# Interface edits to a minibinder against a Lactobacillales VOC family protein

A tryptophan on a loop of the target, a VOC family protein from Lactobacillales, marks one side of the site, and a helical stretch with several hydrophobic side chains forms the other. The binder is a helical miniprotein of 93 residues. All structures and changes in binding are computational predictions, not measurements.

Target sequence: METRLFPSIAYDNAKEALAYYEEVFGATAIHRLSPTAEQAVQMGIPESTDLDTVTVHATFNILGVEIQAGDSFGADTSATDKISLMISVNSEDPESMTAADAFYERLTESNEVTIVLPYEDQFWGGKLGQFKDKYGINWMLHANHGHNFRKMISHCVK

Starting binder sequence: SLAVIAQVPLNDMIRDMAGVDADELRKFLEMVEKYAAGGEENAEEFVEAIAEEFDDEDDEDSRHFRGALEFIINHPEMFKRFRAALRSLIESR

Predicted starting complex, target first:
Amino acid sequence: METRLFPSIAYDNAKEALAYYEEVFGATAIHRLSPTAEQAVQMGIPESTDLDTVTVHATFNILGVEIQAGDSFGADTSATDKISLMISVNSEDPESMTAADAFYERLTESNEVTIVLPYEDQFWGGKLGQFKDKYGINWMLHANHGHNFRKMISHCVK
Amino acid sequence: SLAVIAQVPLNDMIRDMAGVDADELRKFLEMVEKYAAGGEENAEEFVEAIAEEFDDEDDEDSRHFRGALEFIINHPEMFKRFRAALRSLIESR
């Protein structure tokens, strides 16, 4: 079975949010759809509206993870602390580890995120960080512990 | 959130246990269950007893393993889940 789960986030203005993610998170593969004039009429969008400012659907990638977005169209966009988006990189892949380190450095240098837990080595091994973006979305960056626990378990039973 | 962060050591250790030989997992589970049944010794003493098996390995990996194990053992719900995960992995073999 091939099933996927994507974060799908509504923003007051997704066009502005995508610019933020591109600048601050280094988002790539940014694709955004605006309504046609006919669709805008069907949606009740005022004729004076610049349709390029309206987003019906968008996608972008952060560290290879696809995120979906769109405008809220008046719905409540209040953030919640119940959900966090964890990007977990394979610590056995040097390219992934380098990309994760560079990504975190970009975030901190931007001063456009709130660091809750600095992304650094932890007492159990691996790396973990937590940060909140300007829209209140909770993010986690995790580099899993390699196979060191496996070696240790094998050792301690000999 | 801090609650999610606290689960990471457990999740990482369970992931690594999946790569361990079943016979080694059984021996490790026996050590863990003996500690759980003893009741009078604290997590630090148990982990220290295991650490004697690492006399020649005072390195970062050994410290991380001990820290993660001590953390899990000191949290009853996590410790219960940890033991259940060990049993499940052994039975799947």
């Amino acid at each position: 079975m091939e099933t996927r789960l994507f974060p799908s986030i509504a923003y007051d203005n997704a066009k502005e949010a995508l610019a933020y993610y591109e600048e601050v998170f280094g988002a790539t593969a940014i694709h955004r759809l605006s309504p046609t004039a006919e669709q805008a009429v069907q949606m009740g969008i005022p004729e004076s509206t610049d349709l390029d400012t309206v987003t019906v659907h968008a996608t972008f990638n952060i560290l290879g993870v696809e995120i979906q977005a769109g405008d809220s169209f008046g719905a409540d966009t209040s953030a919640t602390d119940k959900i966090s988006l964890m990007i977990s990189v394979n610590s056995e892949d040097p390219e992934s580890m380098t990309a994760a380190d560079a990504f975190y450095e970009r975030l901190t240098e931007s001063n456009e995120v709130t660091i809750v837990l600095p992304y650094e080595d932890q007492f159990w091994g691996g790396k973990l960080g937590q940060f909140k973006d300007k829209y209140g979305i909770n993010w986690m960056l995790h580099a899993n512990h390699g196979h060191n626990f496996r070696k240790m378990i094998s050792h301690c039973v000999k | 959130s801090l609650a999610v962060i606290a689960q990471v050591p457990l999740n990482d250790m369970i992931r690594d246990m999946a790569g361990v030989d079943a016979d080694e997992l059984r021996k490790f589970l026996e050590m863990v269950e003996k500690y759980a049944a003893g009741g009078e010794e604290n997590a630090e003493e148990f982990v220290e007893a295991i650490a004697e098996e690492f006399d020649d390995e005072d390195d970062e990996d050994s410290r991380h393993f001990r820290g993660a194990l001590e953390f899990i053992i000191n949290h009853p719900e996590m410790f219960k889940r940890f033991r259940a995960a060990l049993r499940s992995l052994i039975e799947s073999r």

Each trial edits the baseline, the best design up to that point. In what follows, residues numbered above 100 belong to the target and all others to the binder.

## 1. P9M/F28I

Binder Pro9, in helix 1, rests on target Trp124, and Phe28, in helix 2, meets Ile153 and Val157. The variant and the baseline are predicted to bind about equally, so the starting design stays. Met9 also reaches Phe123 and Ile28 keeps its partners, but Asp16 loses a backbone hydrogen bond to Phe149. Gains and losses may cancel.

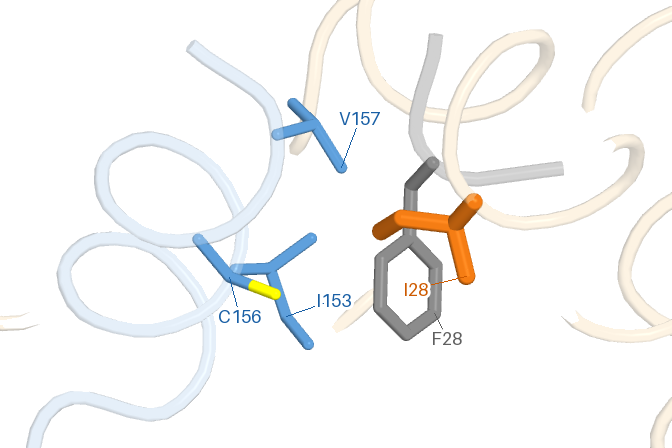
F28I beside target Ile153, Cys156 and Val157, with the old side chain gray, the new one orange and target residues blue. These views use one predicted model apiece and draw its polar contacts as dashes; the text goes by what most predictions agree on, which may be fewer bonds.

## 2. I5V/F65Y/A68P

Binder Ile5 touches target Leu117 and Leu128. In helix 4, Phe65 lies against Phe149, Met152 and Ile153, and Ala68 against Phe149. Benchmarked against the baseline, the variant ranks lower for predicted binding and is dropped. No reliable complex emerges, leaving the cause open, although proline can disrupt a helix.

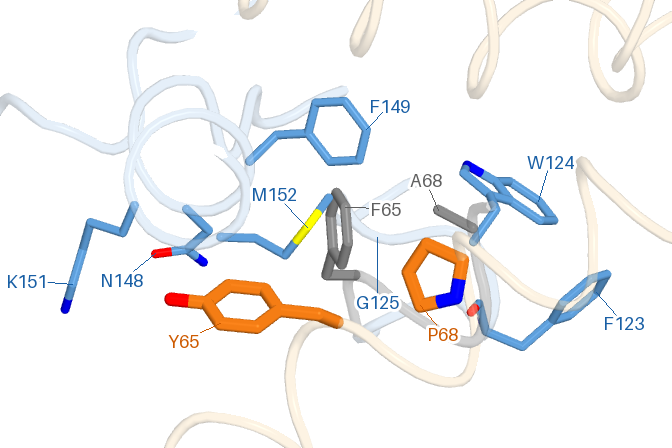
F65Y and A68P near target Trp124, Phe149 and Met152.

## 3. E24I/F65M/F71L

Binder Glu24 hydrogen-bonds to target Ser154 and touches Val157, Phe65 occupies the patch around Phe149, and Phe71 meets Phe123. The prediction places the variant below the baseline, and it is discarded. Its placement on the target is uncertain. Removing a hydrogen-bonding group and two aromatic rings may be costly, but their effects cannot be separated.

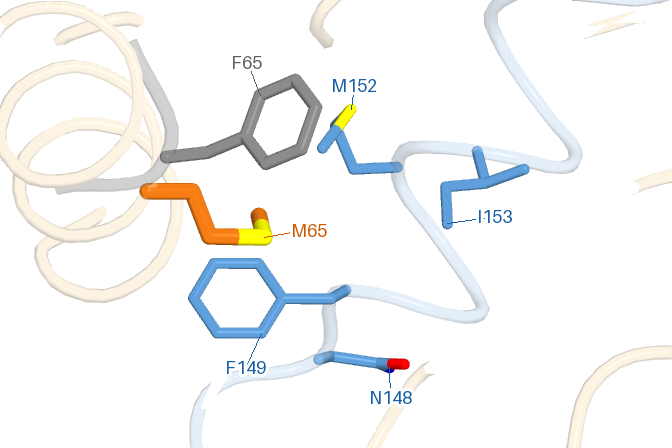
F65M near target Phe149, Met152 and Ile153.

## 4. R15D/A18Q/F54D

In binder helix 1, Arg15 grazes target Asn144 and Ala18 has no lasting partner. Loop residue Phe54 lies on Met152, His155 and Cys156. Modelled with the target, the variant is seemingly a stronger binder and becomes the baseline. None of the new side chains holds a contact, but binder Asp61 gains a salt bridge to Lys151. Added negative charge may suit this face, which carries Arg150 and Lys151, and the Phe54 contacts appear dispensable.

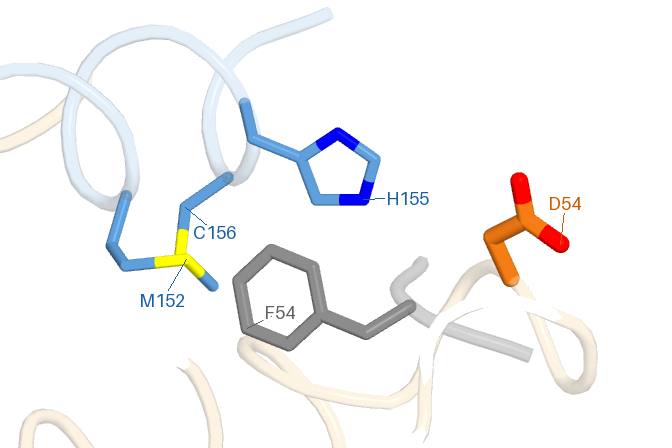
F54D near target Met152, His155 and Cys156.

## 5. P9Y/M17L

Binder Pro9 contacts target Trp124, and Met17, also in helix 1, contacts Ile153. Predicted affinity worsens, and the edits are set aside. Tyr9 adds Phe123 and Leu17 adds Phe149, yet Val8 leaves Trp124 and Asp16 loses its bond to the Phe149 backbone. The bulky ring may displace helix 1.

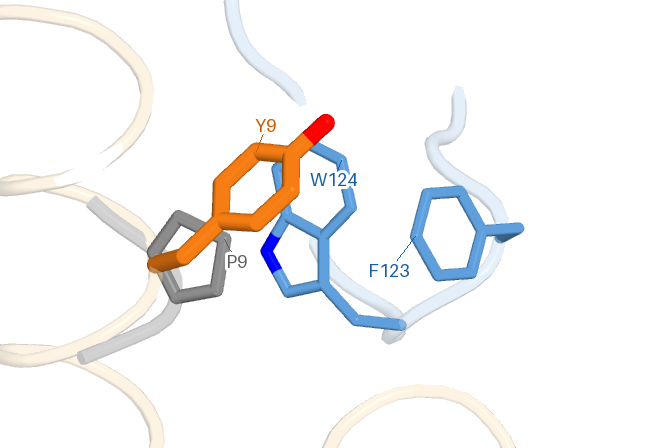
P9Y beside target Phe123 and Trp124.

## 6. P9V/N42T

Binder Pro9 sits against target Trp124, while loop residue Asn42 makes no persistent contact. The variant is predicted to bind more tightly than the baseline and replaces it. Val9 keeps Trp124, Ala68 now touches it too, and Thr42 stays out of the interface. Valine plausibly offers a compact hydrophobic surface while restoring the backbone NH that proline lacks, though N42T may contribute.

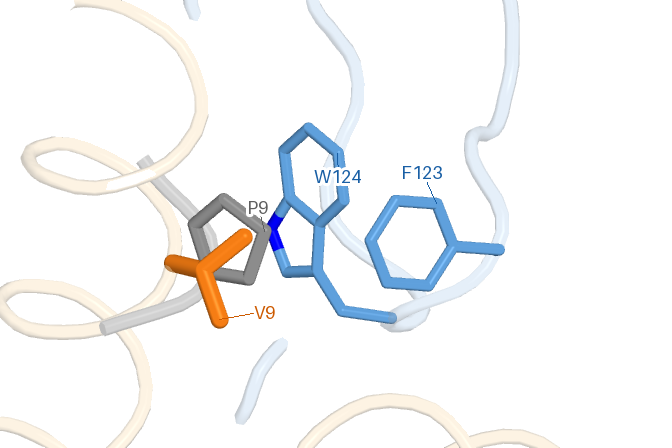
P9V beside target Phe123 and Trp124.

## 7. H64K/I73V

In binder helix 4, His64 lies over target Trp124 and Gly125, and Ile73 has no regular partner. The variant ranks below the baseline in predicted binding and is not kept. Lys64 hydrogen-bonds to the Gln122 backbone and extends to Phe123, His147 and Phe149, but the Asp61–Lys151 salt bridge disappears. The longer, positive side chain may shift helix 4.

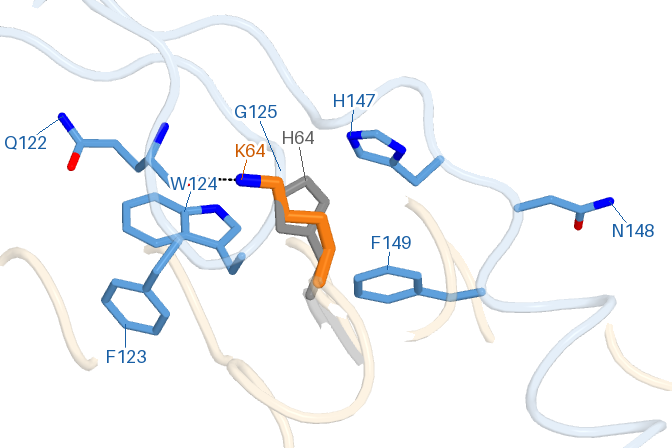
H64K among target Gln122, Phe123, Trp124, Gly125, His147 and Phe149.

## 8. D61S/H64Q/F65Y

Binder Asp61 bonds to target Asn148 and Lys151, His64 covers Trp124 and Gly125, and Phe65 touches Phe149, Met152, Ile153 and Cys156. Computed binding falls far below the baseline, which stands. Ser61 and Gln64 both hydrogen-bond to Asn148, but serine cannot form the salt bridge, and Tyr65 leaves Ile153 and Cys156. New polar contacts seem a poor exchange for charge pairing and hydrophobic burial.

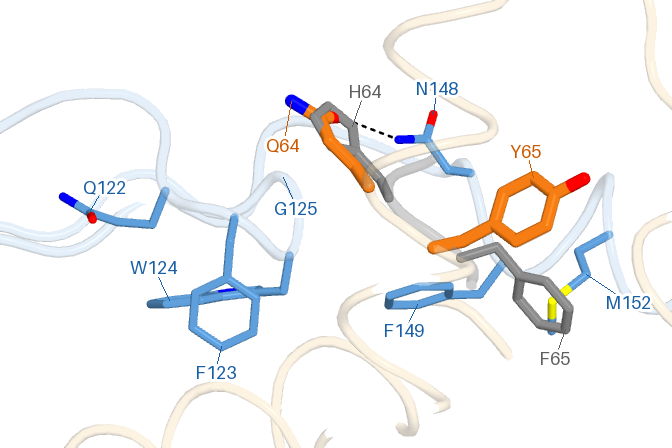
H64Q and F65Y near target Trp124, Asn148, Phe149 and Met152.

## 9. D12R/M13Q/V20K

Binder Asp12, in helix 1, hydrogen-bonds to target Trp124 and His142. Met13 touches Phe149, and loop residue Val20 meets Arg150 and Ile153. In the model, the variant is seemingly a much weaker binder and is dropped. No dependable arrangement is found. Reversing the charge at 12, making 13 polar and putting lysine beside Arg150 are all plausible costs.

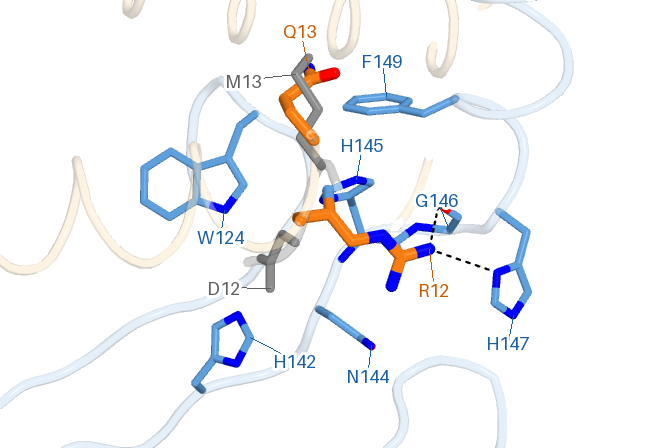
D12R and M13Q near target Trp124, His142, Asn144 and Phe149.

## 10. V9A/K27Y

Binder Val9 touches target Trp124, and Lys27, in helix 2, touches Val157. Expected affinity declines, so neither edit is retained. Both new residues keep these partners, while the Asp61–Lys151 salt bridge is lost. Alanine probably covers less of the tryptophan, but the contacts do not single out either edit.

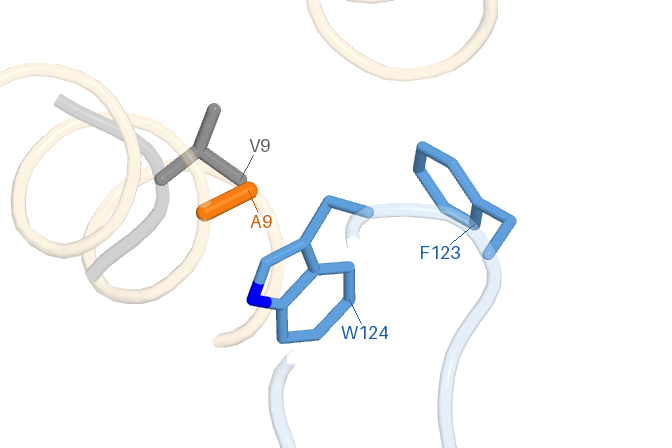
V9A beside target Phe123 and Trp124.

## 11. I5L/K27Y/H64W

Binder Ile5 now rests on target Trp124, Lys27 on Val157, and His64 on Trp124 and Gly125. The variant is predicted to bind far more weakly than the baseline and is discarded. Leu5 keeps Trp124, Tyr27 adds Cys156, and Trp64 spreads to Phe123, His147 and Phe149. However, the salt bridge and the bond from Asp16 to the Phe149 backbone both go. As with lysine, wider reach from position 64 may disturb nearby polar pairs.

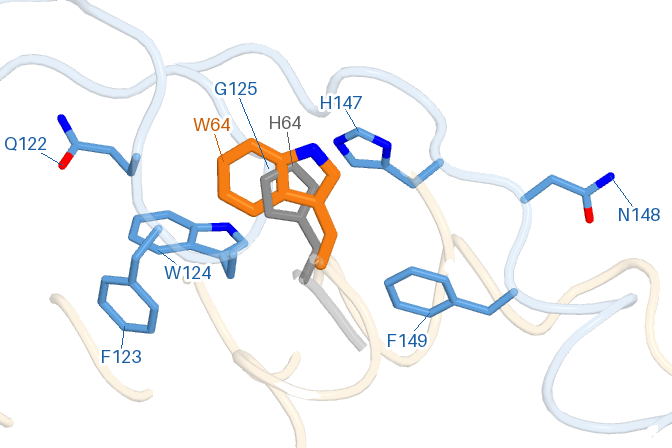
H64W among target Phe123, Trp124, Gly125, His147 and Phe149.

## 12. D12S/D16P/F65Y

Binder Asp12 bonds to target Trp124 and His142, Asp16 to His147 and the Phe149 backbone, and Phe65 fills the patch around Ile153. Against the baseline, the variant ranks lower for modelled binding and is set aside. Ser12 and Pro16 lose those hydrogen bonds, Tyr65 again leaves Ile153 and Cys156, and the salt bridge breaks. Serine is probably too short to replace aspartate, and proline may distort helix 1.

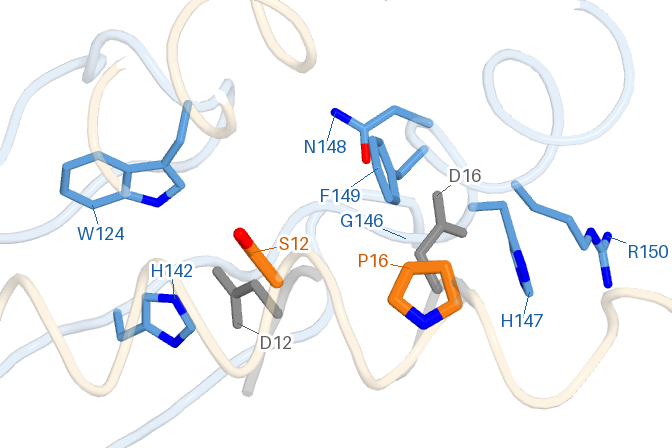
D16P and D12S near target Trp124, His142, His147 and Phe149.

## 13. E24Q/I50V

Binder Glu24 hydrogen-bonds to target Ser154, and Ile50, in helix 3, touches Cys156. The prediction puts the variant about level with the baseline, which is unchanged. Gln24 and Val50 preserve these contacts. Position 24 therefore seems to need a hydrogen-bonding group of similar reach more than a negative charge.

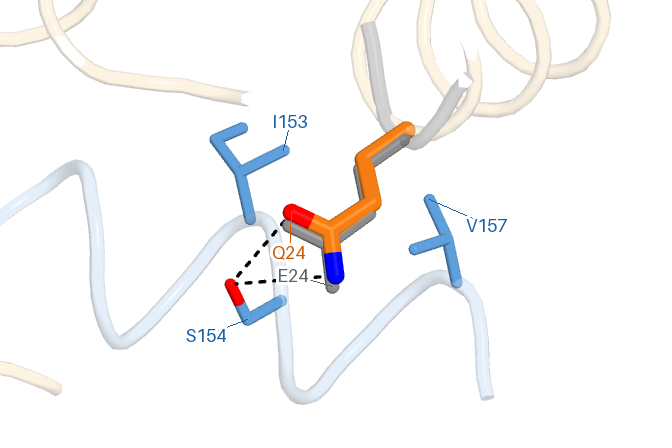
E24Q beside target Ile153, Ser154 and Val157.

## 14. D12L/A68S

Binder Asp12 bonds to target Trp124 and His142, while Ala68 sits against Trp124 and Phe149. The modelled variant is seemingly a weaker binder and is not carried forward. Leu12 touches Trp124 but cannot hydrogen-bond through its side chain, Ser68 keeps only Phe149, and the salt bridge is lost. A polar position has become hydrophobic and a hydrophobic one polar, and either could be unfavorable.

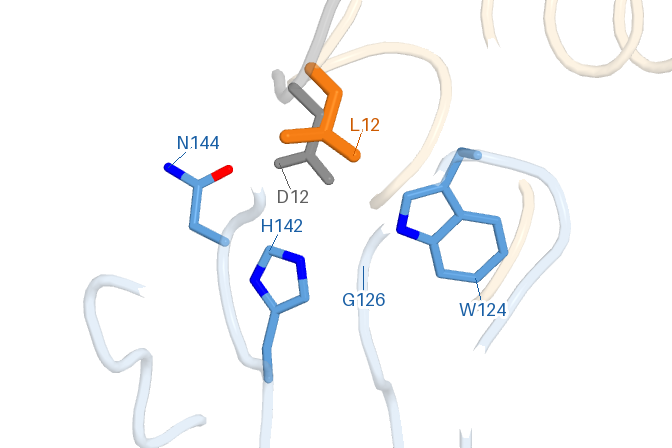
D12L near target Trp124, His142 and Asn144.

## 15. S1D/A68T

Binder Ser1 brushes target Gln130, and Ala68 meets Trp124 and Phe149. Predicted affinity drops, and the baseline is kept. Asp1 remains marginal and Thr68 keeps both aromatic partners, but Asp12 loses its hydrogen bond and contact with Trp124. The branched threonine may nudge the tryptophan away from helix 1.

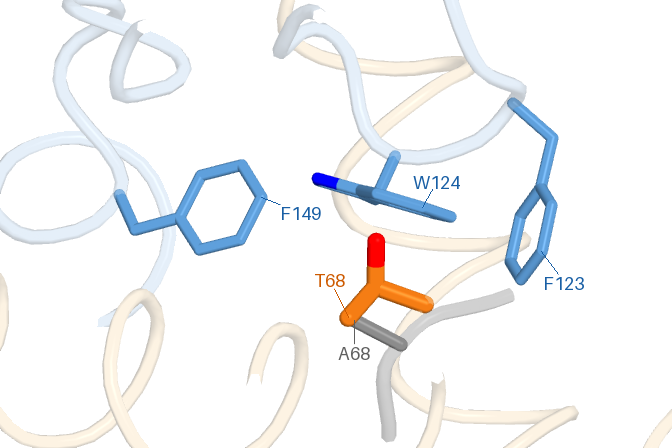
A68T beside target Phe123, Trp124 and Phe149.

## 16. D12T/E24R/S62Y

Binder Asp12 bonds to target Trp124 and His142, Glu24 bonds to Ser154, and Ser62, in helix 4, only skims Met152. The variant is expected to bind much more weakly than the baseline and is dropped. The model cannot place it reliably. Replacing two hydrogen-bonding acids on a partly basic surface is a possible cause.

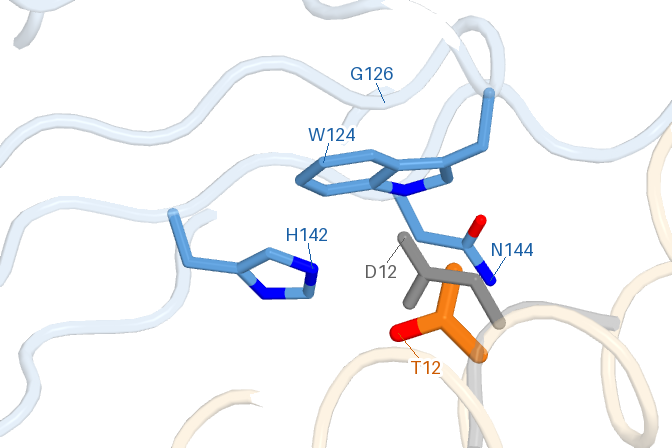
D12T near target Trp124, His142 and Asn144, with the variant laid onto the earlier design's pose.

## 17. K27R/S62F

Binder Lys27 lies on target Val157, and Ser62 makes a glancing contact with Met152. The variant ranks about equal to the baseline in predicted binding and does not replace it. Arg27 keeps Val157 and Phe62 settles against Met152, while the Asp61–Lys151 salt bridge disappears. The added hydrophobic contact may offset that loss.

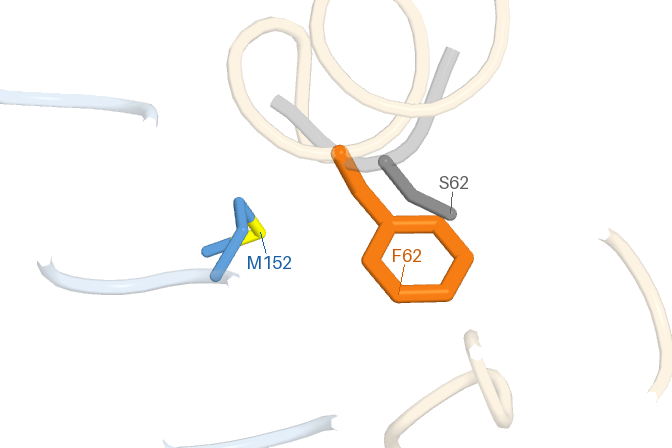
S62F beside target Met152.

## 18. D16G/D61E

Binder Asp16 hydrogen-bonds to target His147 and the Phe149 backbone, and Asp61 pairs with Asn148 and Lys151. Computed binding places the variant above the baseline, and both edits are kept. Glu61 retains the salt bridge and bonds to Asn148 through the backbone. Gly16 gives up the aspartate's bonds, while Asp12 gains a bond to the His145 backbone and a contact with Phe149. Glycine may let helix 1 settle closer, and glutamate may reach Lys151 more easily, but neither edit is tested alone.

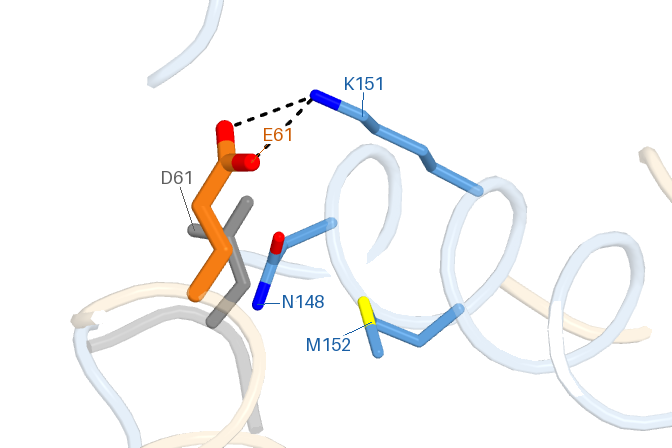
D61E beside target Asn148, Lys151 and Met152.

## The best design

The trial 18 variant is the best overall, carrying P9V/R15D/D16G/A18Q/N42T/F54D/D61E. It is predicted to bind far better than the starting design, and its interface is modelled with confidence.

Final binder sequence: SLAVIAQVVLNDMIDGMQGVDADELRKFLEMVEKYAAGGEETAEEFVEAIAEEDDDEDDEESRHFRGALEFIINHPEMFKRFRAALRSLIESR

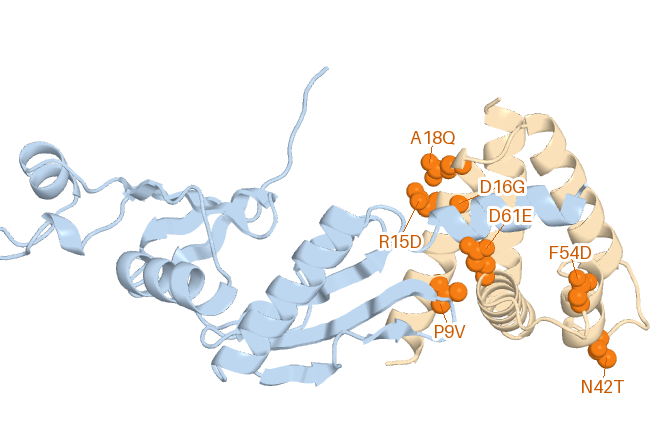
The whole final complex, with the target pale blue, the binder pale orange and side chains that differ from the start as orange spheres.

## What the target wants from a binder

Around target Phe123 and Trp124, the predictions favor compact hydrophobic side chains at binder Ile5, Val8 and Val9, together with His64 and Phe71. Met13, Phe65 and a small Ala68 cover Phe149, with Phe65 extending to Met152 and Ile153. Val20, Lys27 and Phe28 cover the target helix from Arg150 to Val157.

Polar recognition centers on binder Asp12, which bonds to target Trp124, His142 and the His145 backbone; every variant replacing it is predicted to bind worse. The predictions also favor an acid at 61 facing Lys151, and glutamate or glutamine at 24 facing Ser154. Asp15 bonds to Asn144 in the final model, whereas the original side chains at 16 and 54 appear dispensable.

The predictions disfavor variants with tyrosine or methionine at 65, lysine, glutamine or tryptophan at 64, anything larger than alanine at 68, tyrosine at 9 or 27, or new prolines in helices. Because edits come in groups, these preferences remain inferences. Broader contact alone is a poor guide, particularly when it comes at the expense of the polar pairs at 12 and 61.